Biochemist: A loop methionine stands out at this site, with nanobody residues gathered around it. The target is the reductase component of a gammaproteobacterial flavin-dependent trigonelline monooxygenase.

The target sequence is: MVELDQLLKYITQGVYVVGVADGEQTHAFTAAWVMQVSFSPVLLAISINPEHHSYQLLKRGGVCSINVLNKQQMDLAAHFGQSGIQDKMATGQWQVAKTGAPILQESLAYFDCKVSHEVEAGDHQLVICEVLDAGQLNTGVPMLYAETGTMDDSDVLYDK

The starting nanobody, numbered sequentially along its chain, is: QVQLQESGGGLVQAGGSLRLSCAVSGSISSFNSMDWYRQAPGKQRELVASLFGNGYTYYADSVKGRFTITRDNAKNTVYLQMNSLKPEDTAVYYCHAAKDWGDWDDDGNGYWGQGTQVTVSS

A model of the two together, with the target as the first chain:
Amino acid sequence: MVELDQLLKYITQGVYVVGVADGEQTHAFTAAWVMQVSFSPVLLAISINPEHHSYQLLKRGGVCSINVLNKQQMDLAAHFGQSGIQDKMATGQWQVAKTGAPILQESLAYFDCKVSHEVEAGDHQLVICEVLDAGQLNTGVPMLYAETGTMDDSDVLYDK
Amino acid sequence: QVQLQESGGGLVQAGGSLRLSCAVSGSISSFNSMDWYRQAPGKQRELVASLFGNGYTYYADSVKGRFTITRDNAKNTVYLQMNSLKPEDTAVYYCHAAKDWGDWDDDGNGYWGQGTQVTVSS
């Protein structure tokens, strides 16, 4: 029987680095739970665990960047997807958005956002973000979450 | 219930090698990554290495070139080969299985083993 978490990977998702700032500190984290939810205004939603340190900065600063990774950037996805790394922001090249959010210059594209509101979603907060600015920074093909693979009981996915 | 069992720790002289194993068992077998963390006395737990389902690996700078994470697909077991060991590698080493990108931090998301002690003497 196929497990629920395997089935949930059929929900197509990208891989993003979310940059946050509170006016004093910046931080960034890897996220897959990002979607567009409105045309007018243009709104993106991010589902975030409120126990993460980055959520506290997001809540205090009310701003974020959403940086689209390309399929060749697994090392960046892995780096920003980890806790316990000292000086996490020393990796990557950063520029400051108009909102103050850190934009990852290596990304394919960025969205510079302010938080509109949040909705409680079980063990996560769904953070609704209004896009104030955006740009393409590099060329490439966006990374898909499904392409990061699954570690499971099967013998199957990688020749190692 | 998913269970992670580490083995292979012990006492080793500086310059030596050790291989840690993490066997995964239980009712859930699908993960985004398998990771090794370590915690020295009085220090925060730190990530050492990660192996993703697509074969990508990540290593902390302090262990690059010395440590290698691999998987035996048939046994559902992940290994950490530790070469050229130094006294500063002394720590409890923990296996961790991440269900998604958010399960990598120290907030308790994902599954943890009980840990295995590695002691490197001069």

Structural biologist: That residue is target Met151. All structures and outcomes here are computed rather than measured.

Biochemist: How does a nanobody with Gly55 to Met and Gly102 to Asp rank against the start?

Structural biologist: Below it in predicted binding. Neither glycine has a steady target contact, and the variant has no reliable pose, so contacts don't explain this. The loops may need glycine's flexibility.

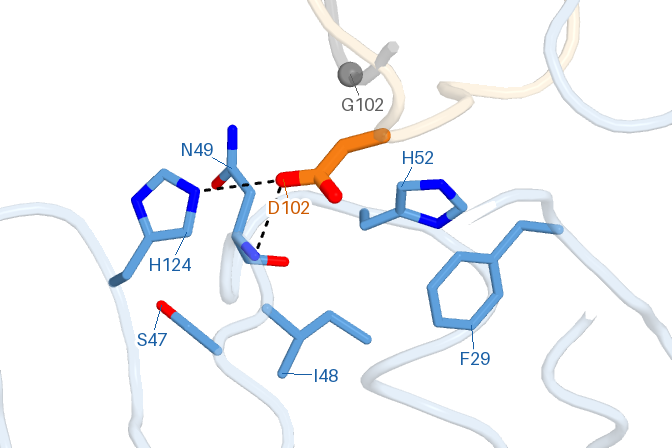
Gly102 to Asp near target Asn49 and His52, with the old side chain gray, the new orange and target residues blue. These views use one predicted model apiece and draw its polar contacts as dashes; only those that persist from model to model count as bonds in the text.

Biochemist: Which way does binding move with Ser33 to Gly and Tyr56 to Lys?

Structural biologist: Downward, in the prediction, with the placement uncertain. Ser33 only grazes target Met151, while Tyr56 rests against target Met74. Lysine may replace that aromatic surface poorly.

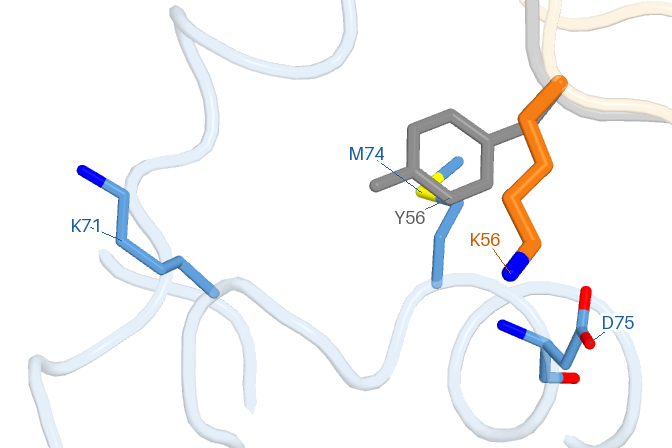
Tyr56 to Lys, overlaid on the earlier pose near target Met74.

Biochemist: Is Asn54 to Arg with Trp101 to Lys deleterious?

Structural biologist: Yes, predicted binding suffers, and no clear pose emerges. Asn54 hydrogen-bonds to the backbone of target Glu147 and Thr148, and Trp101 nestles among target Thr30, Ala77 and Tyr145. Long, charged replacements may suit neither spot.

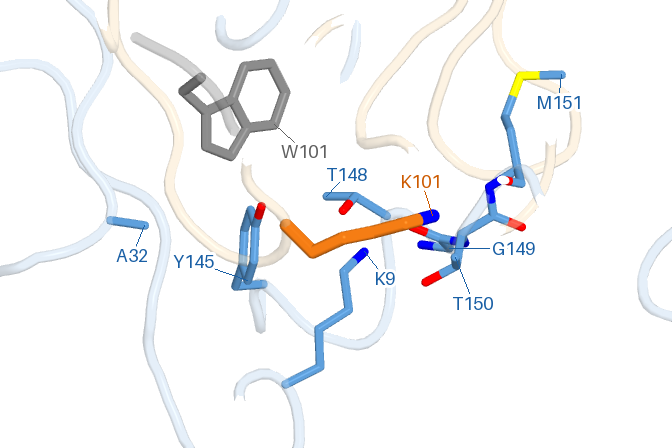
Trp101 to Lys, overlaid on the earlier pose near target Tyr145 and Thr148.

Biochemist: If built, would Phe31 to Trp with Tyr56 to Ser beat the start?

Structural biologist: Probably not; it is predicted to fall short, its pose unresolved. Phe31 bonds to target Met151 through its backbone, which tryptophan could also do, but extra bulk or losing the Tyr56 ring may hurt.

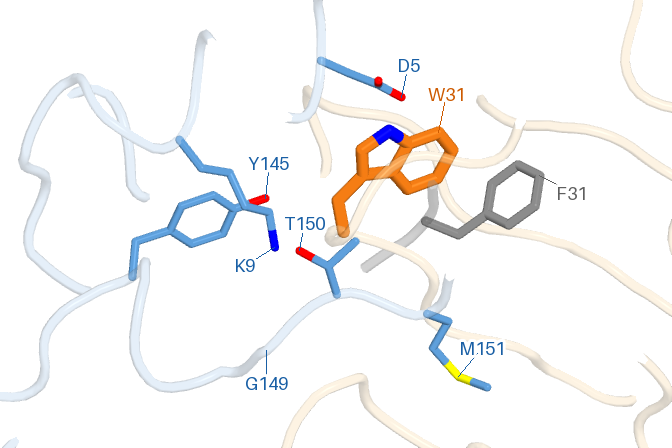
Phe31 to Trp, overlaid on the earlier pose near target Met151.

Biochemist: Might Ser29 to Pro with Tyr56 to Ile bind more poorly?

Structural biologist: Yes, poorer binding is expected, and the new contacts are uncertain. Ser29 only brushes target Met151 and Asp152. Proline could constrain CDR1, and isoleucine lacks tyrosine's flat face.

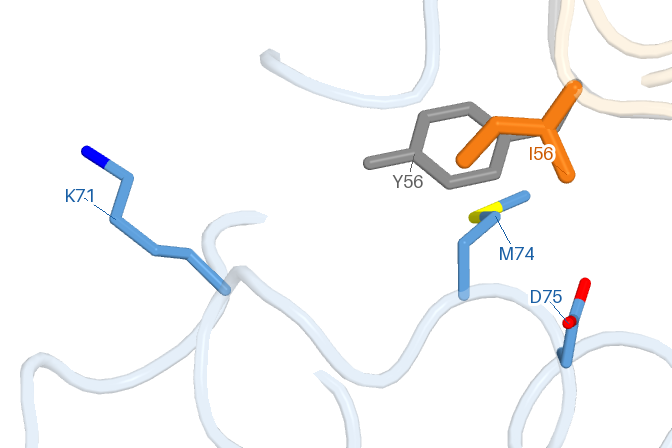
Tyr56 to Ile, overlaid on the earlier pose near target Met74.

Biochemist: Does Phe31 to Leu with Gly53 to Phe bind less well?

Structural biologist: Yes, less well as modelled, with no dependable pose. Gly53 lies beside the target loop from Thr148 to Met151, where a ring may not fit.

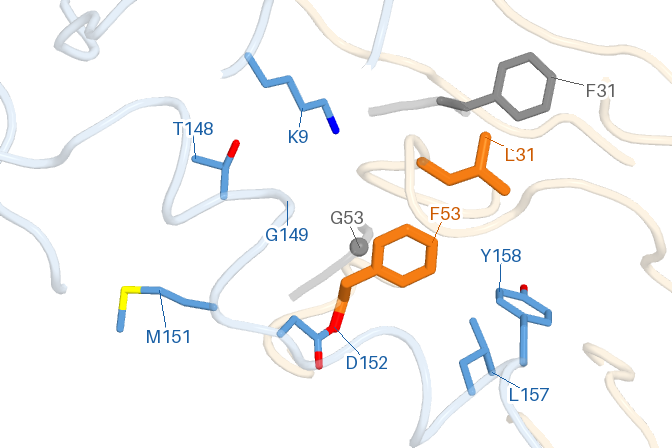
Gly53 to Phe and Phe31 to Leu near target Thr148 and Met151.

Biochemist: Where does Phe52 to Arg with Tyr56 to Asp rank?

Structural biologist: Below the start in predicted binding, and it cannot be placed reliably. Both rings meet target Met74, and Phe52 also meets target Ala78. Charges probably suit that nonpolar patch badly.

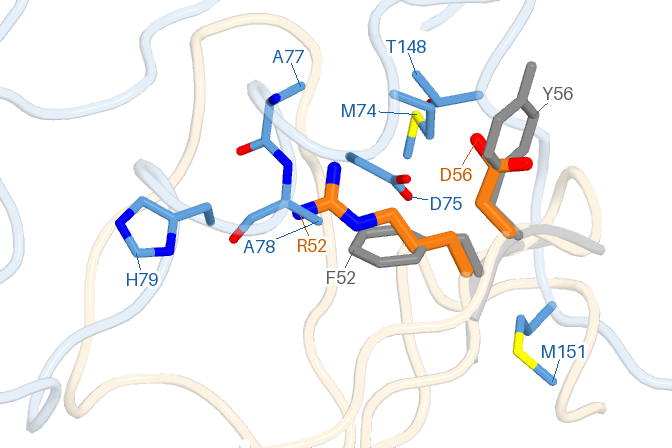
Phe52 to Arg and Tyr56 to Asp, overlaid on the earlier pose near target Met74 and Ala78.

Biochemist: Which way does binding go with Asn32 to Leu and Tyr58 to Asn?

Structural biologist: Sharply upward in the prediction, so this becomes the working design. Leu32 gives up hydrogen bonds to target Lys9 and Tyr145 but stays against Tyr145, plausibly a good nonpolar match. Position 58 leaves target Ala78 and His79 to hydrogen-bond with target Gln82. Binder Ser30, Asp35 and Tyr37 gain bonds to target Asp5, Gln82 and Ser83, respectively. Neither mutation can be credited alone.

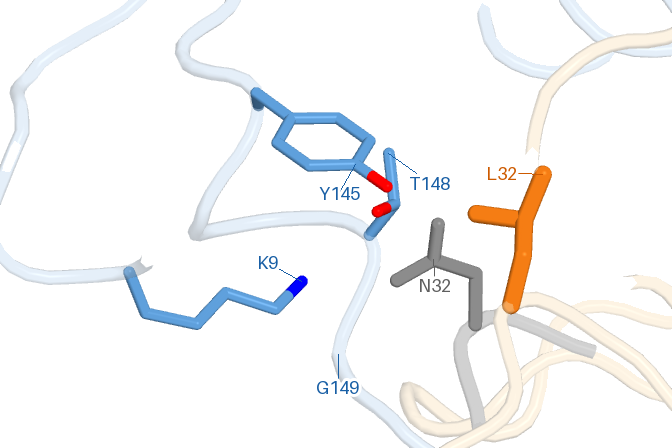
Asn32 to Leu near target Lys9 and Tyr145.

Biochemist: On that background, is Ser33 to Asp with Phe52 to Tyr harmful?

Structural biologist: Yes, severely in the prediction, leaving no trustworthy pose. Ser33 skims target Gln82 and Met151, and Phe52 lies against target Met74, Ala78 and Gln82. An added charge or hydroxyl may be hard to bury there.

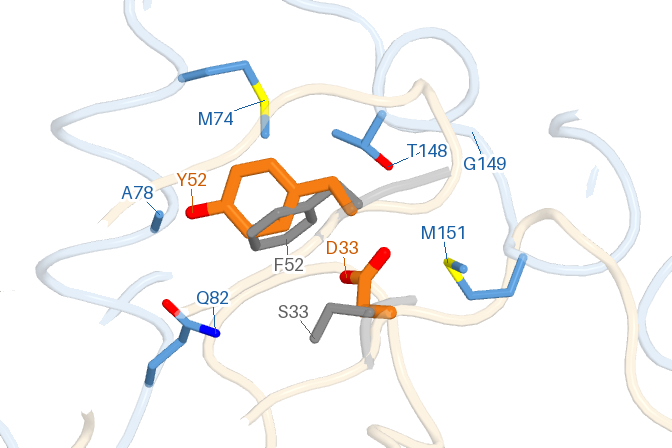
Phe52 to Tyr and Ser33 to Asp, overlaid on the earlier pose near target Met74 and Gln82.

Biochemist: Would Tyr56 to Leu with Trp104 to Gln beat the working design?

Structural biologist: Probably not; predicted binding falls far short. Position 56 keeps target Met74 but loses Asp75. Position 104 trades target His27, Lys88 and a backbone bond with Gly84 for contact with His53. Either smaller side chain could be responsible.

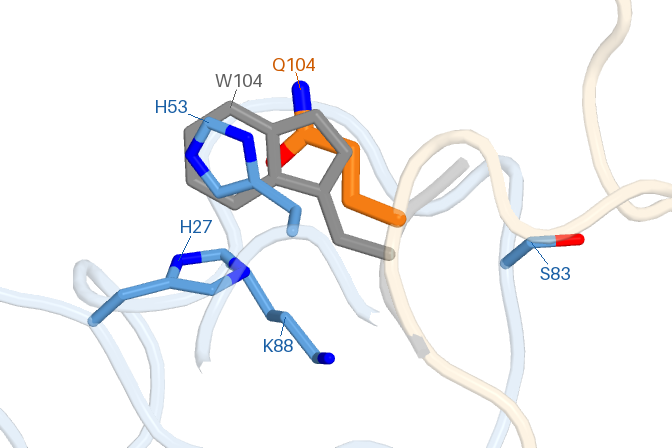
Trp104 to Gln near target His27, His53 and Lys88.

Biochemist: Might Asp35 to Gly with Asp106 to Asn weaken binding?

Structural biologist: Yes, much poorer binding is expected. Their respective hydrogen bonds to target Gln82 and His52 disappear, the pose shifts, and binder Phe31 loses target Met151. One or both aspartates may help orient the nanobody.

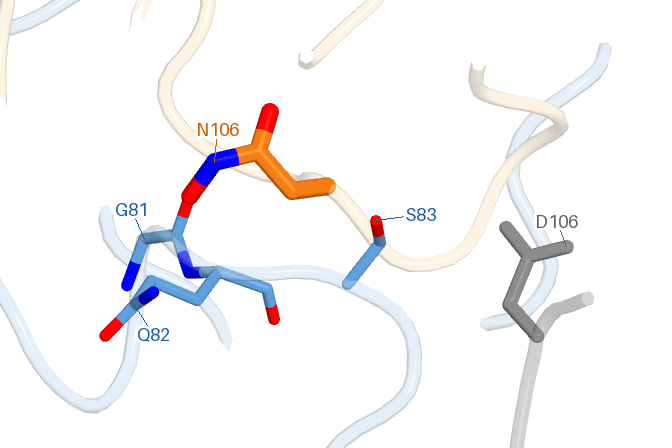
Asp106 to Asn near target Gln82 and Ser83, with the old binder overlaid on the new pose.

Biochemist: Does Ser29 to Ile with Phe52 to Leu bind less well?

Structural biologist: Yes, far less well as computed, with no settled placement. Ser29 has little contact to lose, while leucine may cover target Met74 and Ala78 less fully than phenylalanine. The pairing leaves the cause open.

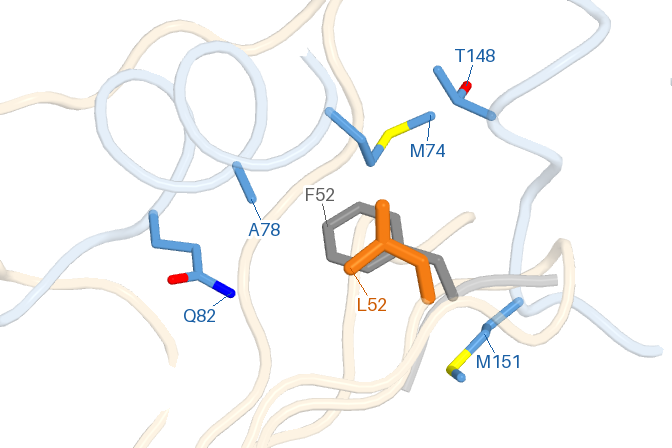
Phe52 to Leu near target Met74, Ala78 and Gln82.

Biochemist: How does Asn54 to Ser with Asp103 to Leu rank?

Structural biologist: Far below the working design in predicted binding, its geometry uncertain. Asp103 hydrogen-bonds to target Ser54 and the backbone of His53 and Ser54, which leucine's side chain cannot do. Serine may also be too short to reach target Glu147.

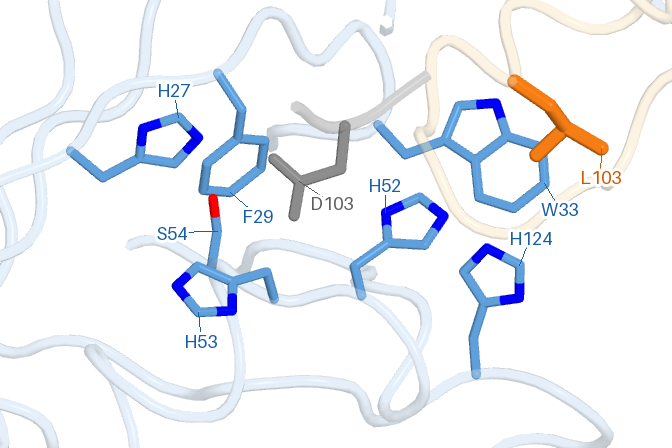
Asp103 to Leu, overlaid on the earlier pose near target His53 and Ser54.

Biochemist: In which direction do Leu32 to Val and Trp101 to Phe take binding?

Structural biologist: Steeply downward, by prediction. Val32 still meets target Tyr145, but Phe101 leaves tryptophan's pocket for target Leu8 and Trp33, and binder Asp35 and Phe52 lose target Gln82. The smaller ring may fill that pocket poorly.

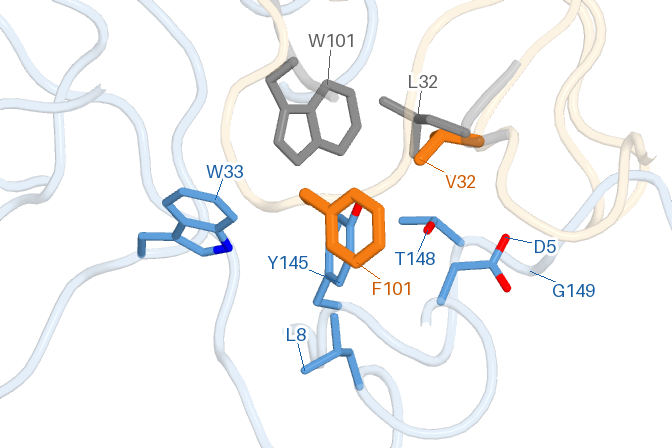
Trp101 to Phe and Leu32 to Val near target Trp33 and Tyr145, with the old binder overlaid on the new pose.

Biochemist: Is Ser29 to Arg with Trp101 to Tyr deleterious?

Structural biologist: Yes, strongly so in the prediction. Position 29 remains peripheral, while Tyr101 also moves to target Trp33 and the pose shifts. This again suggests that the pocket prefers tryptophan's larger ring system.

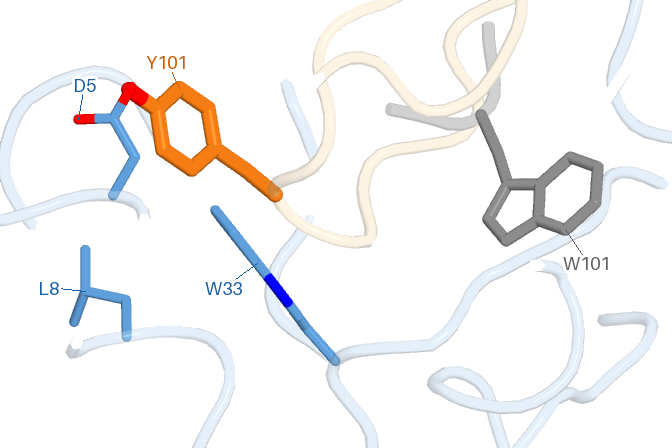
Trp101 to Tyr near target Trp33, with the old binder overlaid on the new pose.

Biochemist: If built, would Tyr56 to Trp with Asp103 to Tyr do better?

Structural biologist: Probably not; it is expected to fall far short. Trp56 adds target Ala78, but Tyr103 abandons the hydrogen bonds around target Ser54 to lie against Asn49. The pose shifts, and bonds to target Gln82 and Ser83 break. Those losses may outweigh the added packing.

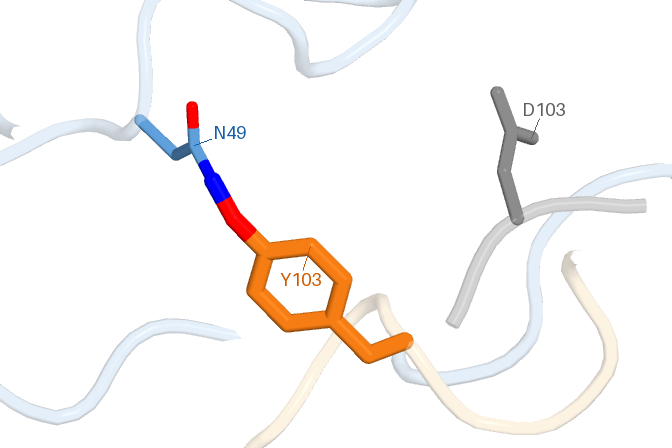
Asp103 to Tyr near target Asn49, with the old binder overlaid on the new pose.

Biochemist: Might Trp104 to Glu with Asp107 to Glu bind more poorly?

Structural biologist: No; it is predicted to bind better, and both mutations stay. Glu104 gives up target His27, but meets Ser83, bonds to the Gly84 backbone and forms a salt bridge with Lys88. Position 107 has no steady contact before or after. The charge pairing is a plausible cause, though no design isolates it.

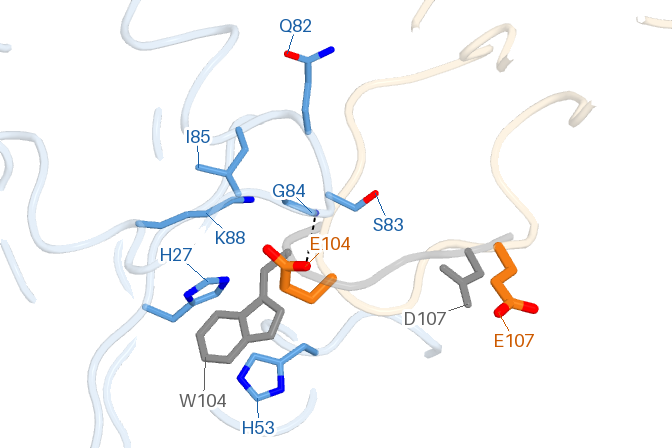
Trp104 to Glu and Asp107 to Glu, with target Ser83, Gly84 and Lys88.

Biochemist: Which design is best overall?

Structural biologist: This one, carrying Asn32 to Leu, Tyr58 to Asn, Trp104 to Glu and Asp107 to Glu. It is predicted to bind far better than the start, with a confidently modelled interface.

Its sequence is: QVQLQESGGGLVQAGGSLRLSCAVSGSISSFLSMDWYRQAPGKQRELVASLFGNGYTNYADSVKGRFTITRDNAKNTVYLQMNSLKPEDTAVYYCHAAKDWGDEDDEGNGYWGQGTQVTVSS

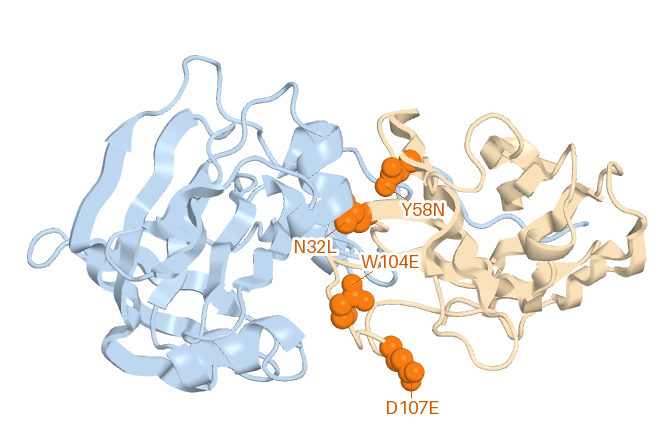
The final complex, target pale blue and binder pale orange, with side chains that differ from the start as orange spheres.

Biochemist: So what does this target want from a binder?

Structural biologist: The predictions favor nonpolar anchors: binder Trp101 in the pocket by target Ala77 and Tyr145, Leu32 against that same tyrosine, Phe52 and Tyr56 over target Met74, and Phe31 beside target Met151.

They also favor polar partners: binder Asp35 and Asn58 for target Gln82, Asn54 for the backbone around target Thr148, Asp103 for target Ser54, Asp106 for target His52, and Glu104 for target Lys88.

They disfavor shrinking binder Trp101, replacing Phe52 or Tyr56, adding bulk at the loop glycines, and removing the hydrogen-bonding aspartates. Because the mutations come in pairs, each single-position preference remains an inference.